# Side-chain replacements in a minibinder against an S1 RNA-binding domain-containing protein

Target, an S1 RNA-binding domain-containing protein: MSIAKGQIVEGVVTGITNFGAFIELPGGITGLVHISEVADTYVKDVNDFLKDRDKVKVKVINIDDKGKIGLSIRQAKVKPKKPDISFEDKLSKFIKDSEEKLAFLKKNTEQKRRRNSRS

Starting binder, 67 residues: SNEEEAKKIYFDLLWEAAELTIEIKKHYDDKIVEELNKLIQIVIESGDIDKLKKAVKLLKKIVKSRN

Predicted starting complex, target first:
């Protein structure tokens, strides 16, 4: 079975570094997932998300002239379609959630720990 | 385009760095490997192709010194 750009296949993690992981694909072909393609969130260390012998779905995003294959775990996921929520909506939700957390922490901390929170 | 050529060069260097790092893990103790990983991560986060080239050269030298 040949591997083509855009194809989603299941592979097995065969080597991990902090900045990427090698994935063995069907047919004995190896590809590389860059740290930026592991998840939709910021990934500091690939070892926090992947382990040797994990089975993962990957999308083929690049095949170079030397036959090296670039893979993405992030792009292989079936994403629930969120409405096209603008950056402003996401920012507003973040601010609101942060305000609720801060108010909760302030209330509980002031009752017991206000000496350590001097400003 | 220059941007597409730079992406190809960057990917090739990244592949080599990953191969070399895995090879080094087989033969060196965890402290040395951890320090190399920190250095390479800084280089990767910089996005600087020239620094990545230098890092790959260093990794190659370390692997060759093992042989």
């Amino acid at each position: 079975m040949s591997i083509a750009k855009g194809q989603i296949v299941e592979g097995v993690v065969t080597g991990i570094t902090n900045f990427g992981a090698f994935i063995e694909l069907p047919g004995g072909i190896t590809g590389l997932v860059h740290i930026s393609e592991v998840a939709d969130t910021y990934v500091k260390d690939v070892n926090d998300f992947l382990k040797d012998r994990d089975k993962v779905k990957v999308k083929v995003i690049n095949i170079d002239d030397k036959g090296k294959i670039g893979l993405s775990i992030r792009q292989a996921k079936v994403k629930p379609k969120k409405p096209d929520i603008s950056f402003e909506d996401k920012l507003s939700k973040f601010i609101k959630d942060s305000e609720e957390k801060l108010a909760f922490l302030k209330k509980n901390t002031e009752q017991k720990r206000r000496r350590n929170s001097r400003s | 385009s220059n941007e597409e050529e730079a992406k190809k060069i960057y990917f090739d260097l990244l592949w080599e760095a990953a191969e070399l790092t895995i090879e080094i893990k087989k033969h060196y103790d965890d402290k040395i490997v951890e320090e190399l990983n920190k250095l390479i991560q800084i280089v990767i986060e910089s996005g600087d192709i020239d620094k990545l080239k230098k890092a790959v050269k260093l990794l190659k030298k370390i692997v060759k010194s093992r042989n």

All structures and binding outcomes here were computed, and none was measured in an experiment.

## Around the target's F19 and K68–G70 strand

The first variant, with K25E in binder helix 1 and I44V in helix 2, left predicted binding about level with the starting design. Position 25 only grazed the target's I16 with either charge. The smaller valine kept isoleucine's contact with the target's F19 and also met H34, while binder Q41 settled against the target's N18 and F19. The starting design remained the current lead.

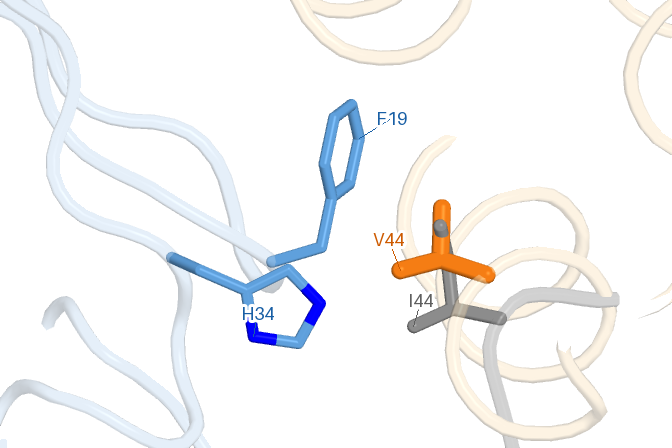
I44V beside the target's F19 and H34, with the old side chain gray, the new one orange and target residues blue, as in the other close-ups. Dashes in these pictures mark polar contacts in a single prediction; only those that persist from model to model count as bonds in the text.

F11M, in helix 1, was predicted to weaken binding sharply. The phenylalanine had rested on the target's K68, I69 and G70, and with methionine the binder could not be placed reliably. Glycine has no side chain and can leave a flat patch on a strand, which probably suited a rigid ring better than a flexible chain.

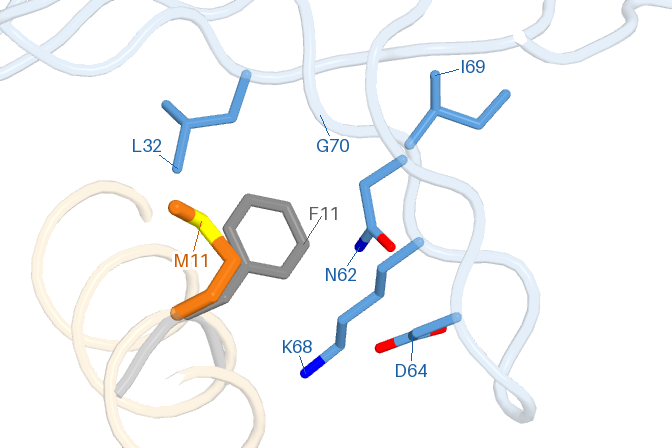
F11M, laid onto the earlier design's pose, with target residues including K68, I69 and G70.

With F11L and K25R together, computed binding fell steeply. No dependable pose emerged. K25 had been marginal to the interface, so suspicion fell on the loss of the ring over the target's K68–G70 strand, although the two replacements were not separated.

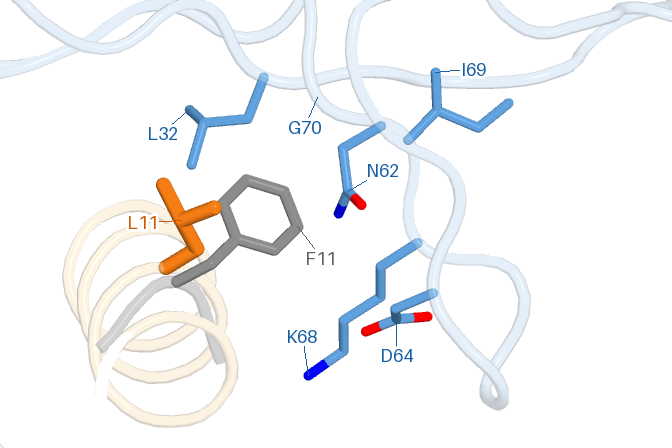
F11L, laid onto the earlier design's pose, near the target's L32 and K68–G70.

The helix 1 pair A18I and T21M made no real difference to predicted binding and was not kept. Alanine had touched the target's F19 and F22, and isoleucine extended this to T17, G20 and L32. Methionine lay against the target's F19, where threonine had met T17, and binder I22 lost its own contact with T17. Extra nonpolar bulk was accommodated, but may only have redistributed the packing.

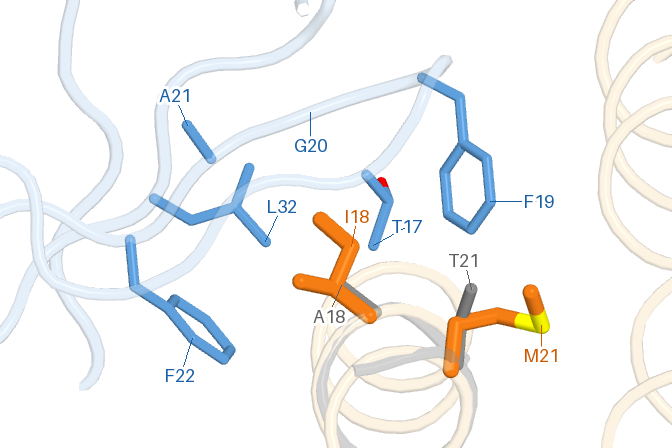
A18I and T21M with the target's T17, F19, G20, F22 and L32, the old binder laid onto the new pose.

Computed binding dropped heavily for F11I with K25V. The model again found no trustworthy arrangement. Like methionine and leucine, isoleucine is hydrophobic but lacks a flat face, suggesting that the target's K68–G70 patch needed shape as well as greasiness. The valine's share remained unknown.

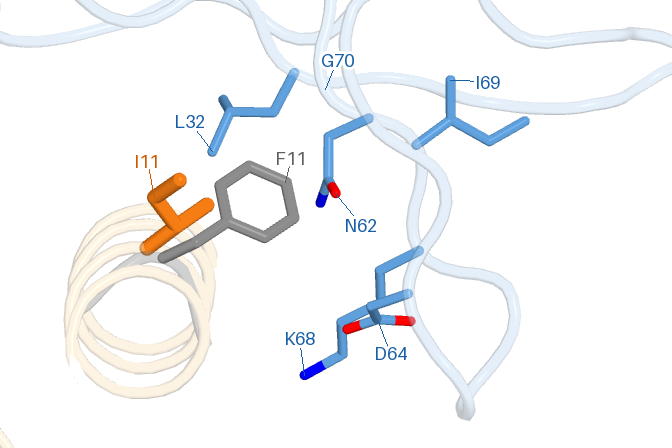
F11I, laid onto the earlier design's pose, near the target's L32 and K68–G70.

## Polar positions facing the target's K66 and Y42

D12N in helix 1 and E45Q in helix 2 were together predicted to weaken binding. The aspartate had formed salt bridges with the target's K66 and K68, despite lying near the like-charged D64. Asparagine replaced these with hydrogen bonds to D64 and K68. Glutamine lost the glutamate's hydrogen bond to the target's Y42, and the pose shifted. The salt bridges may have been worth more than relief from repulsion, but either replacement could have been responsible.

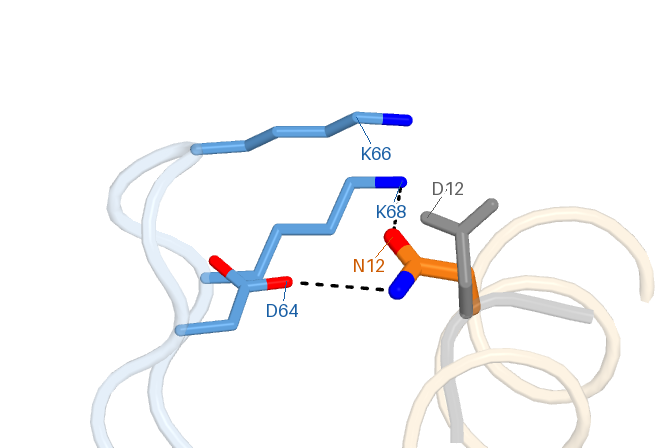
D12N with the target's D64, K66 and K68.

For Q41L and E45R, both in helix 2, computed binding went up. Leucine traded glutamine's hydrogen bond to the target's K44 backbone for nonpolar contact with F19. Arginine kept a hydrogen bond to the target's Y42, lay against that residue, and reached the backbone of V43 and K44. Its long chain and hydrogen-bond donors plausibly suited a loop offering both an aromatic ring and carbonyl oxygens. The pair became part of the current lead, with the credit undivided.

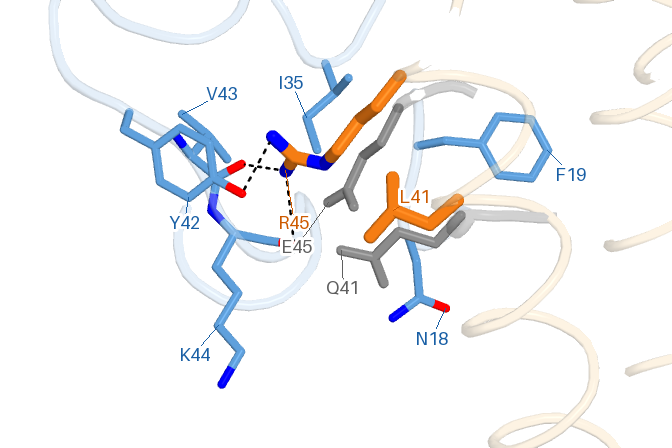
E45R and Q41L with the target's N18, F19, Y42, V43 and K44.

## Helix 1 and helix 3

F11Y with A18L sent computed binding far below that of the current lead. The complex had no reliable pose. Tyrosine retained the ring that had covered the target's K68–G70 but added a hydroxyl, while leucine added bulk where alanine had met the target's F19 and F22. Since isoleucine had been tolerated at 18, size alone was an unconvincing explanation there.

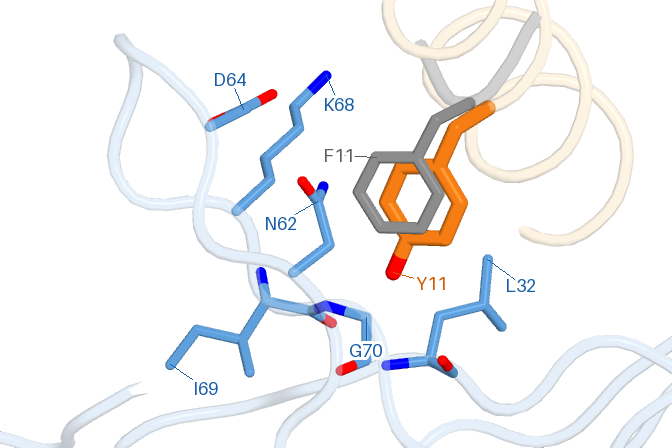
F11Y, laid onto the earlier design's pose, with target residues including L32 and K68–G70.

Pairing F11Y with K8R was also predicted to weaken binding severely. Once more the binder's placement was uncertain. K8, in helix 1, had only brushed the target's D65, and arginine preserved its charge. Tyrosine was thus the likelier cause in both variants, perhaps because its hydroxyl lacked room or a partner, though it was never tried alone.

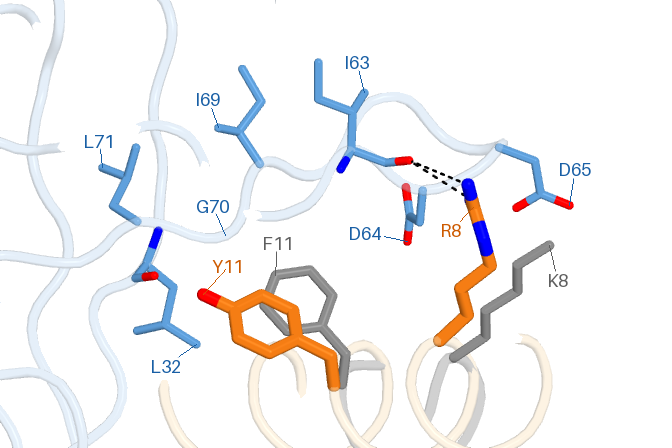
F11Y and K8R with target residues including D64, D65, I69 and G70.

K61R left computed binding essentially unchanged and was set aside. Neither lysine nor arginine at this helix 3 position made a lasting contact with the target, consistent with a site outside the interface.

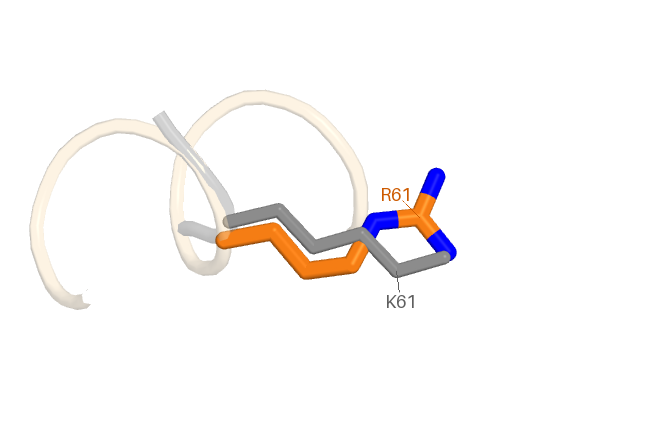
K61R, with no target residue close enough to be drawn.

A large loss of predicted binding followed I22Y. The isoleucine, in helix 1, had fitted against the target's G15, T17 and F22, whereas tyrosine gave no convincing complex. Its long, rigid, polar-tipped side chain was probably a poor match for a space that suited a compact aliphatic group.

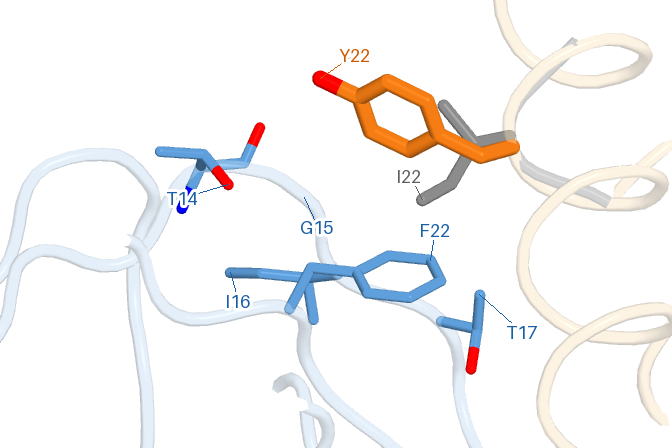
I22Y, laid onto the earlier design's pose, near the target's G15, I16, T17 and F22.

A18D and E19N together lowered computed binding drastically. No settled pose remained. Binder A18 had sat against the target's F19 and F22, and binder E19 against F22. Burying a carboxylate among aromatic rings would be costly, making aspartate the more likely culprit, although the shorter asparagine could also have lost packing.

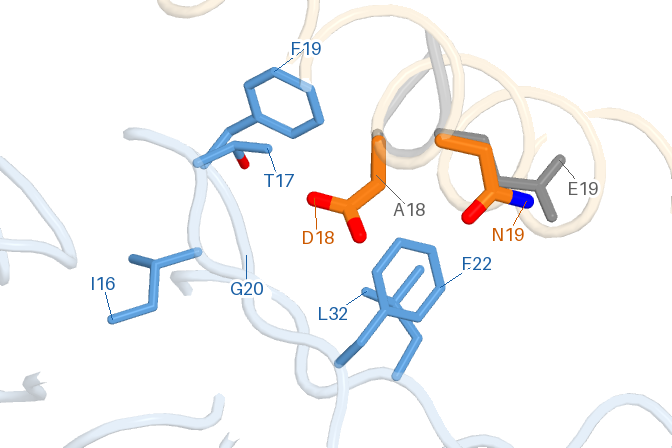
A18D and E19N, laid onto the earlier design's pose, with target residues including F19, F22 and L32.

## Along the target's G15–N18 stretch

The combination of I22L and N37E was predicted to strengthen binding. Leucine kept the contacts with the target's G15, T17 and F22 and added I16. In helix 2, asparagine had touched and hydrogen-bonded to the target's N18. Glutamate lay along both T17 and N18, with hydrogen bonds involving its own backbone and that of N18. Binder L41 also gained contact with N18. A closer fit along this stretch seemed the likely reason, and both replacements entered the current lead.

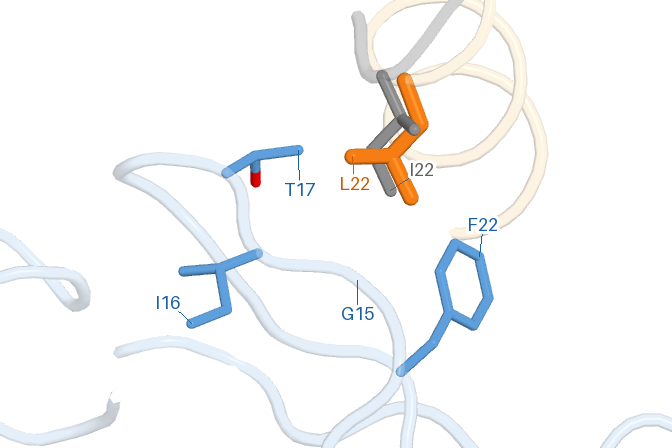
I22L with the target's G15, I16, T17 and F22.

Computed binding went down with D12Q and the reversion E37N. Glutamine gave up the salt bridges to the target's K66 and K68 and scarcely reached D64. Asparagine still hydrogen-bonded to the target's N18 but lost the backbone bonds and the T17 contact. A new salt bridge from binder K8 to the target's D65 evidently did not compensate. The result fitted a preference for acids at both positions without isolating either.

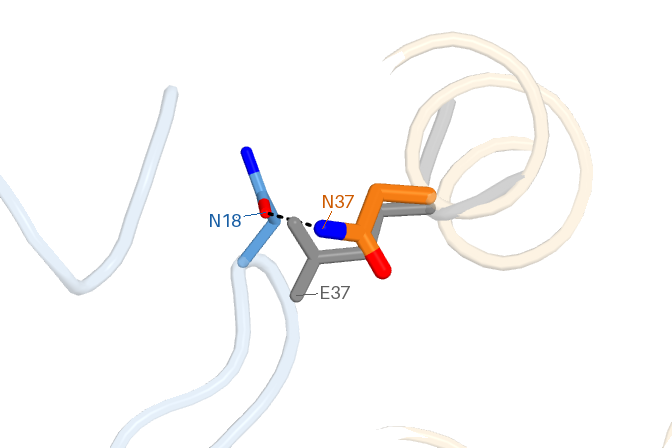
E37N beside the target's N18, the old binder laid onto the new pose.

K25I with E37Y was predicted to weaken binding greatly. This variant could not be docked with any certainty. In the current lead, K25 had come to donate a hydrogen bond to the target's I16 backbone, which an isoleucine side chain cannot do. Tyrosine replaced the glutamate fitted against the target's T17 and N18 with a bulky ring. Either change could have unsettled this edge of the interface.

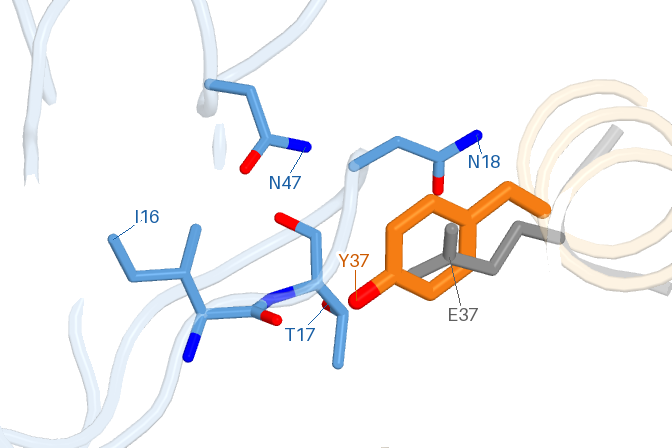
E37Y, laid onto the earlier design's pose, near the target's I16, T17, N18 and N47.

## The target's F19, F22 and H34

Computed binding plunged when W15M was combined with I40Y. No credible pose was found. The helix 1 tryptophan had spanned the target's F22, T30, G31, L32, K68 and I69, an area methionine could hardly cover. In helix 2, tyrosine may have crowded the spot where isoleucine met the target's F19. The two effects could not be told apart.

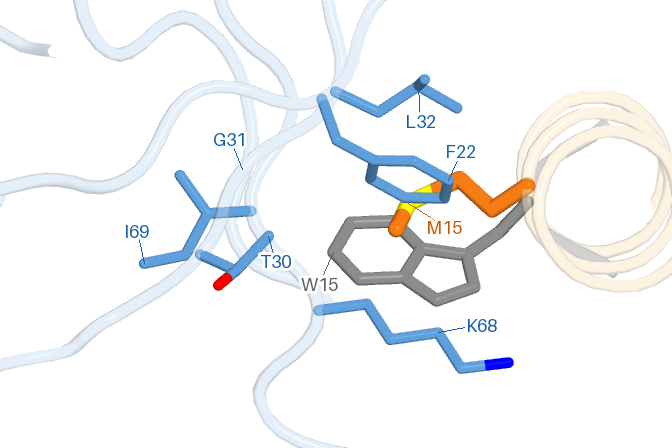
W15M, laid onto the earlier design's pose, with the target's F22, T30, G31, L32, K68 and I69.

E19Y with L41I neither raised nor lowered predicted binding appreciably, and the current lead stood. Tyrosine leaned on the target's F22 as glutamate had, suggesting that charge was not essential there. Isoleucine kept contact with the target's N18 but exchanged F19 for I35.

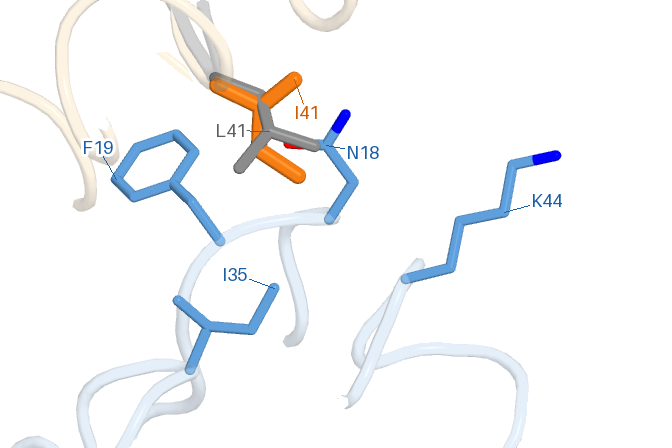
L41I with the target's N18, F19, I35 and K44.

Predicted binding held about steady with T21V, which was not carried forward. Valine, similar in shape to threonine, kept the contact with the target's T17 and also touched F19. The threonine hydroxyl therefore seemed dispensable.

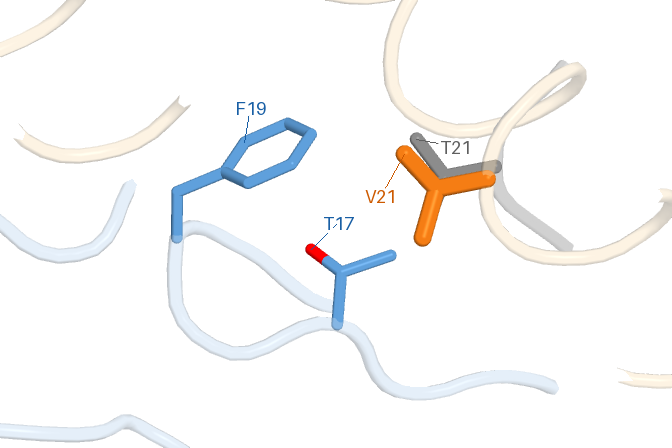
T21V with the target's T17 and F19.

I44V, this time alone, was predicted to strengthen binding and joined the current lead. Both isoleucine and valine touched the target's F19 and H34. Elsewhere, binder Y10 gained a hydrogen bond to H34, and binder D12 lost its salt bridge to the target's K68. The shorter side chain may have let the binder settle slightly differently, but its own contacts did not explain the gain. The neutral result in the first variant could have reflected K25E or the different background.

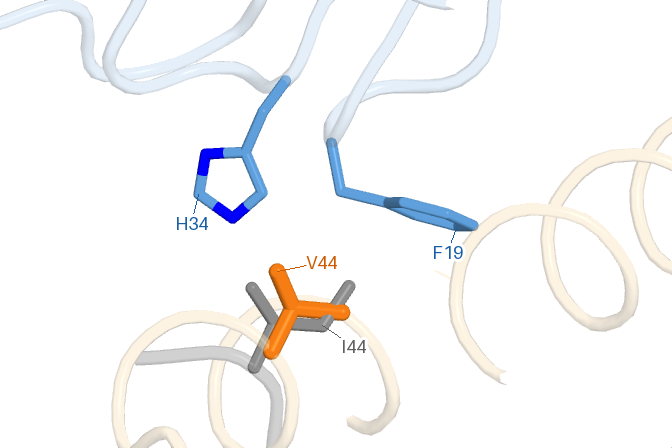
I44V with the target's F19 and H34.

## The interface as a whole

That variant was the best overall, carrying I22L, N37E, Q41L, I44V and E45R. Its interface was modelled with confidence, and its predicted binding was far stronger than that of the starting design.

Final binder: SNEEEAKKIYFDLLWEAAELTLEIKKHYDDKIVEELEKLILIVVRSGDIDKLKKAVKLLKKIVKSRN

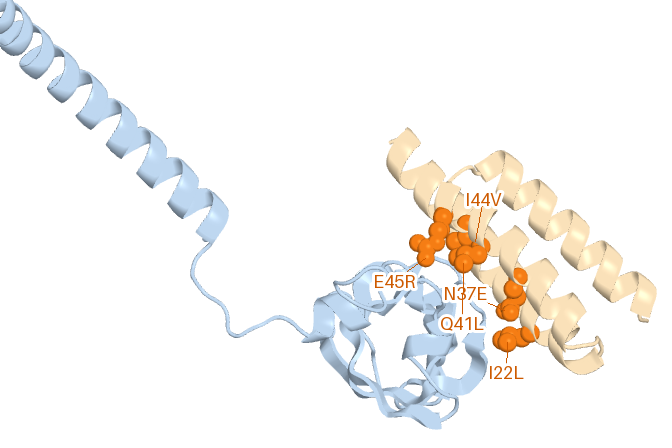
The final complex, with the target pale blue, the binder pale orange and side chains that differ from the start as orange spheres.

The predictions favored an aromatic core on binder helix 1. Phenylalanine at 11 covered the target's L32 and K68–G70, and tryptophan at 15 spread from F22 across T30–L32 to K68 and I69. The target's F19 was surrounded by small or aliphatic binder residues: L14, A17, A18, I40, L41 and V44. Valine was preferred to isoleucine at 44 in the final background, and binder L22 fitted the target's G15–T17 and F22.

Around that core, the favored designs placed polar binder groups next to specific target partners: Y10 with H34, D12 with K66, K25 with the I16 backbone, E37 with N18, and R45 with Y42 and the V43 backbone. Binder positions 21 and 61 tolerated conservative change.

The clearest things to avoid, by these predictions, were giving up phenylalanine at binder position 11 and placing tyrosine at 22. On the less certain evidence of paired replacements, the predictions also disfavored neutralizing D12, shrinking W15, putting an acid at 18, and introducing tyrosine at 37 or 40.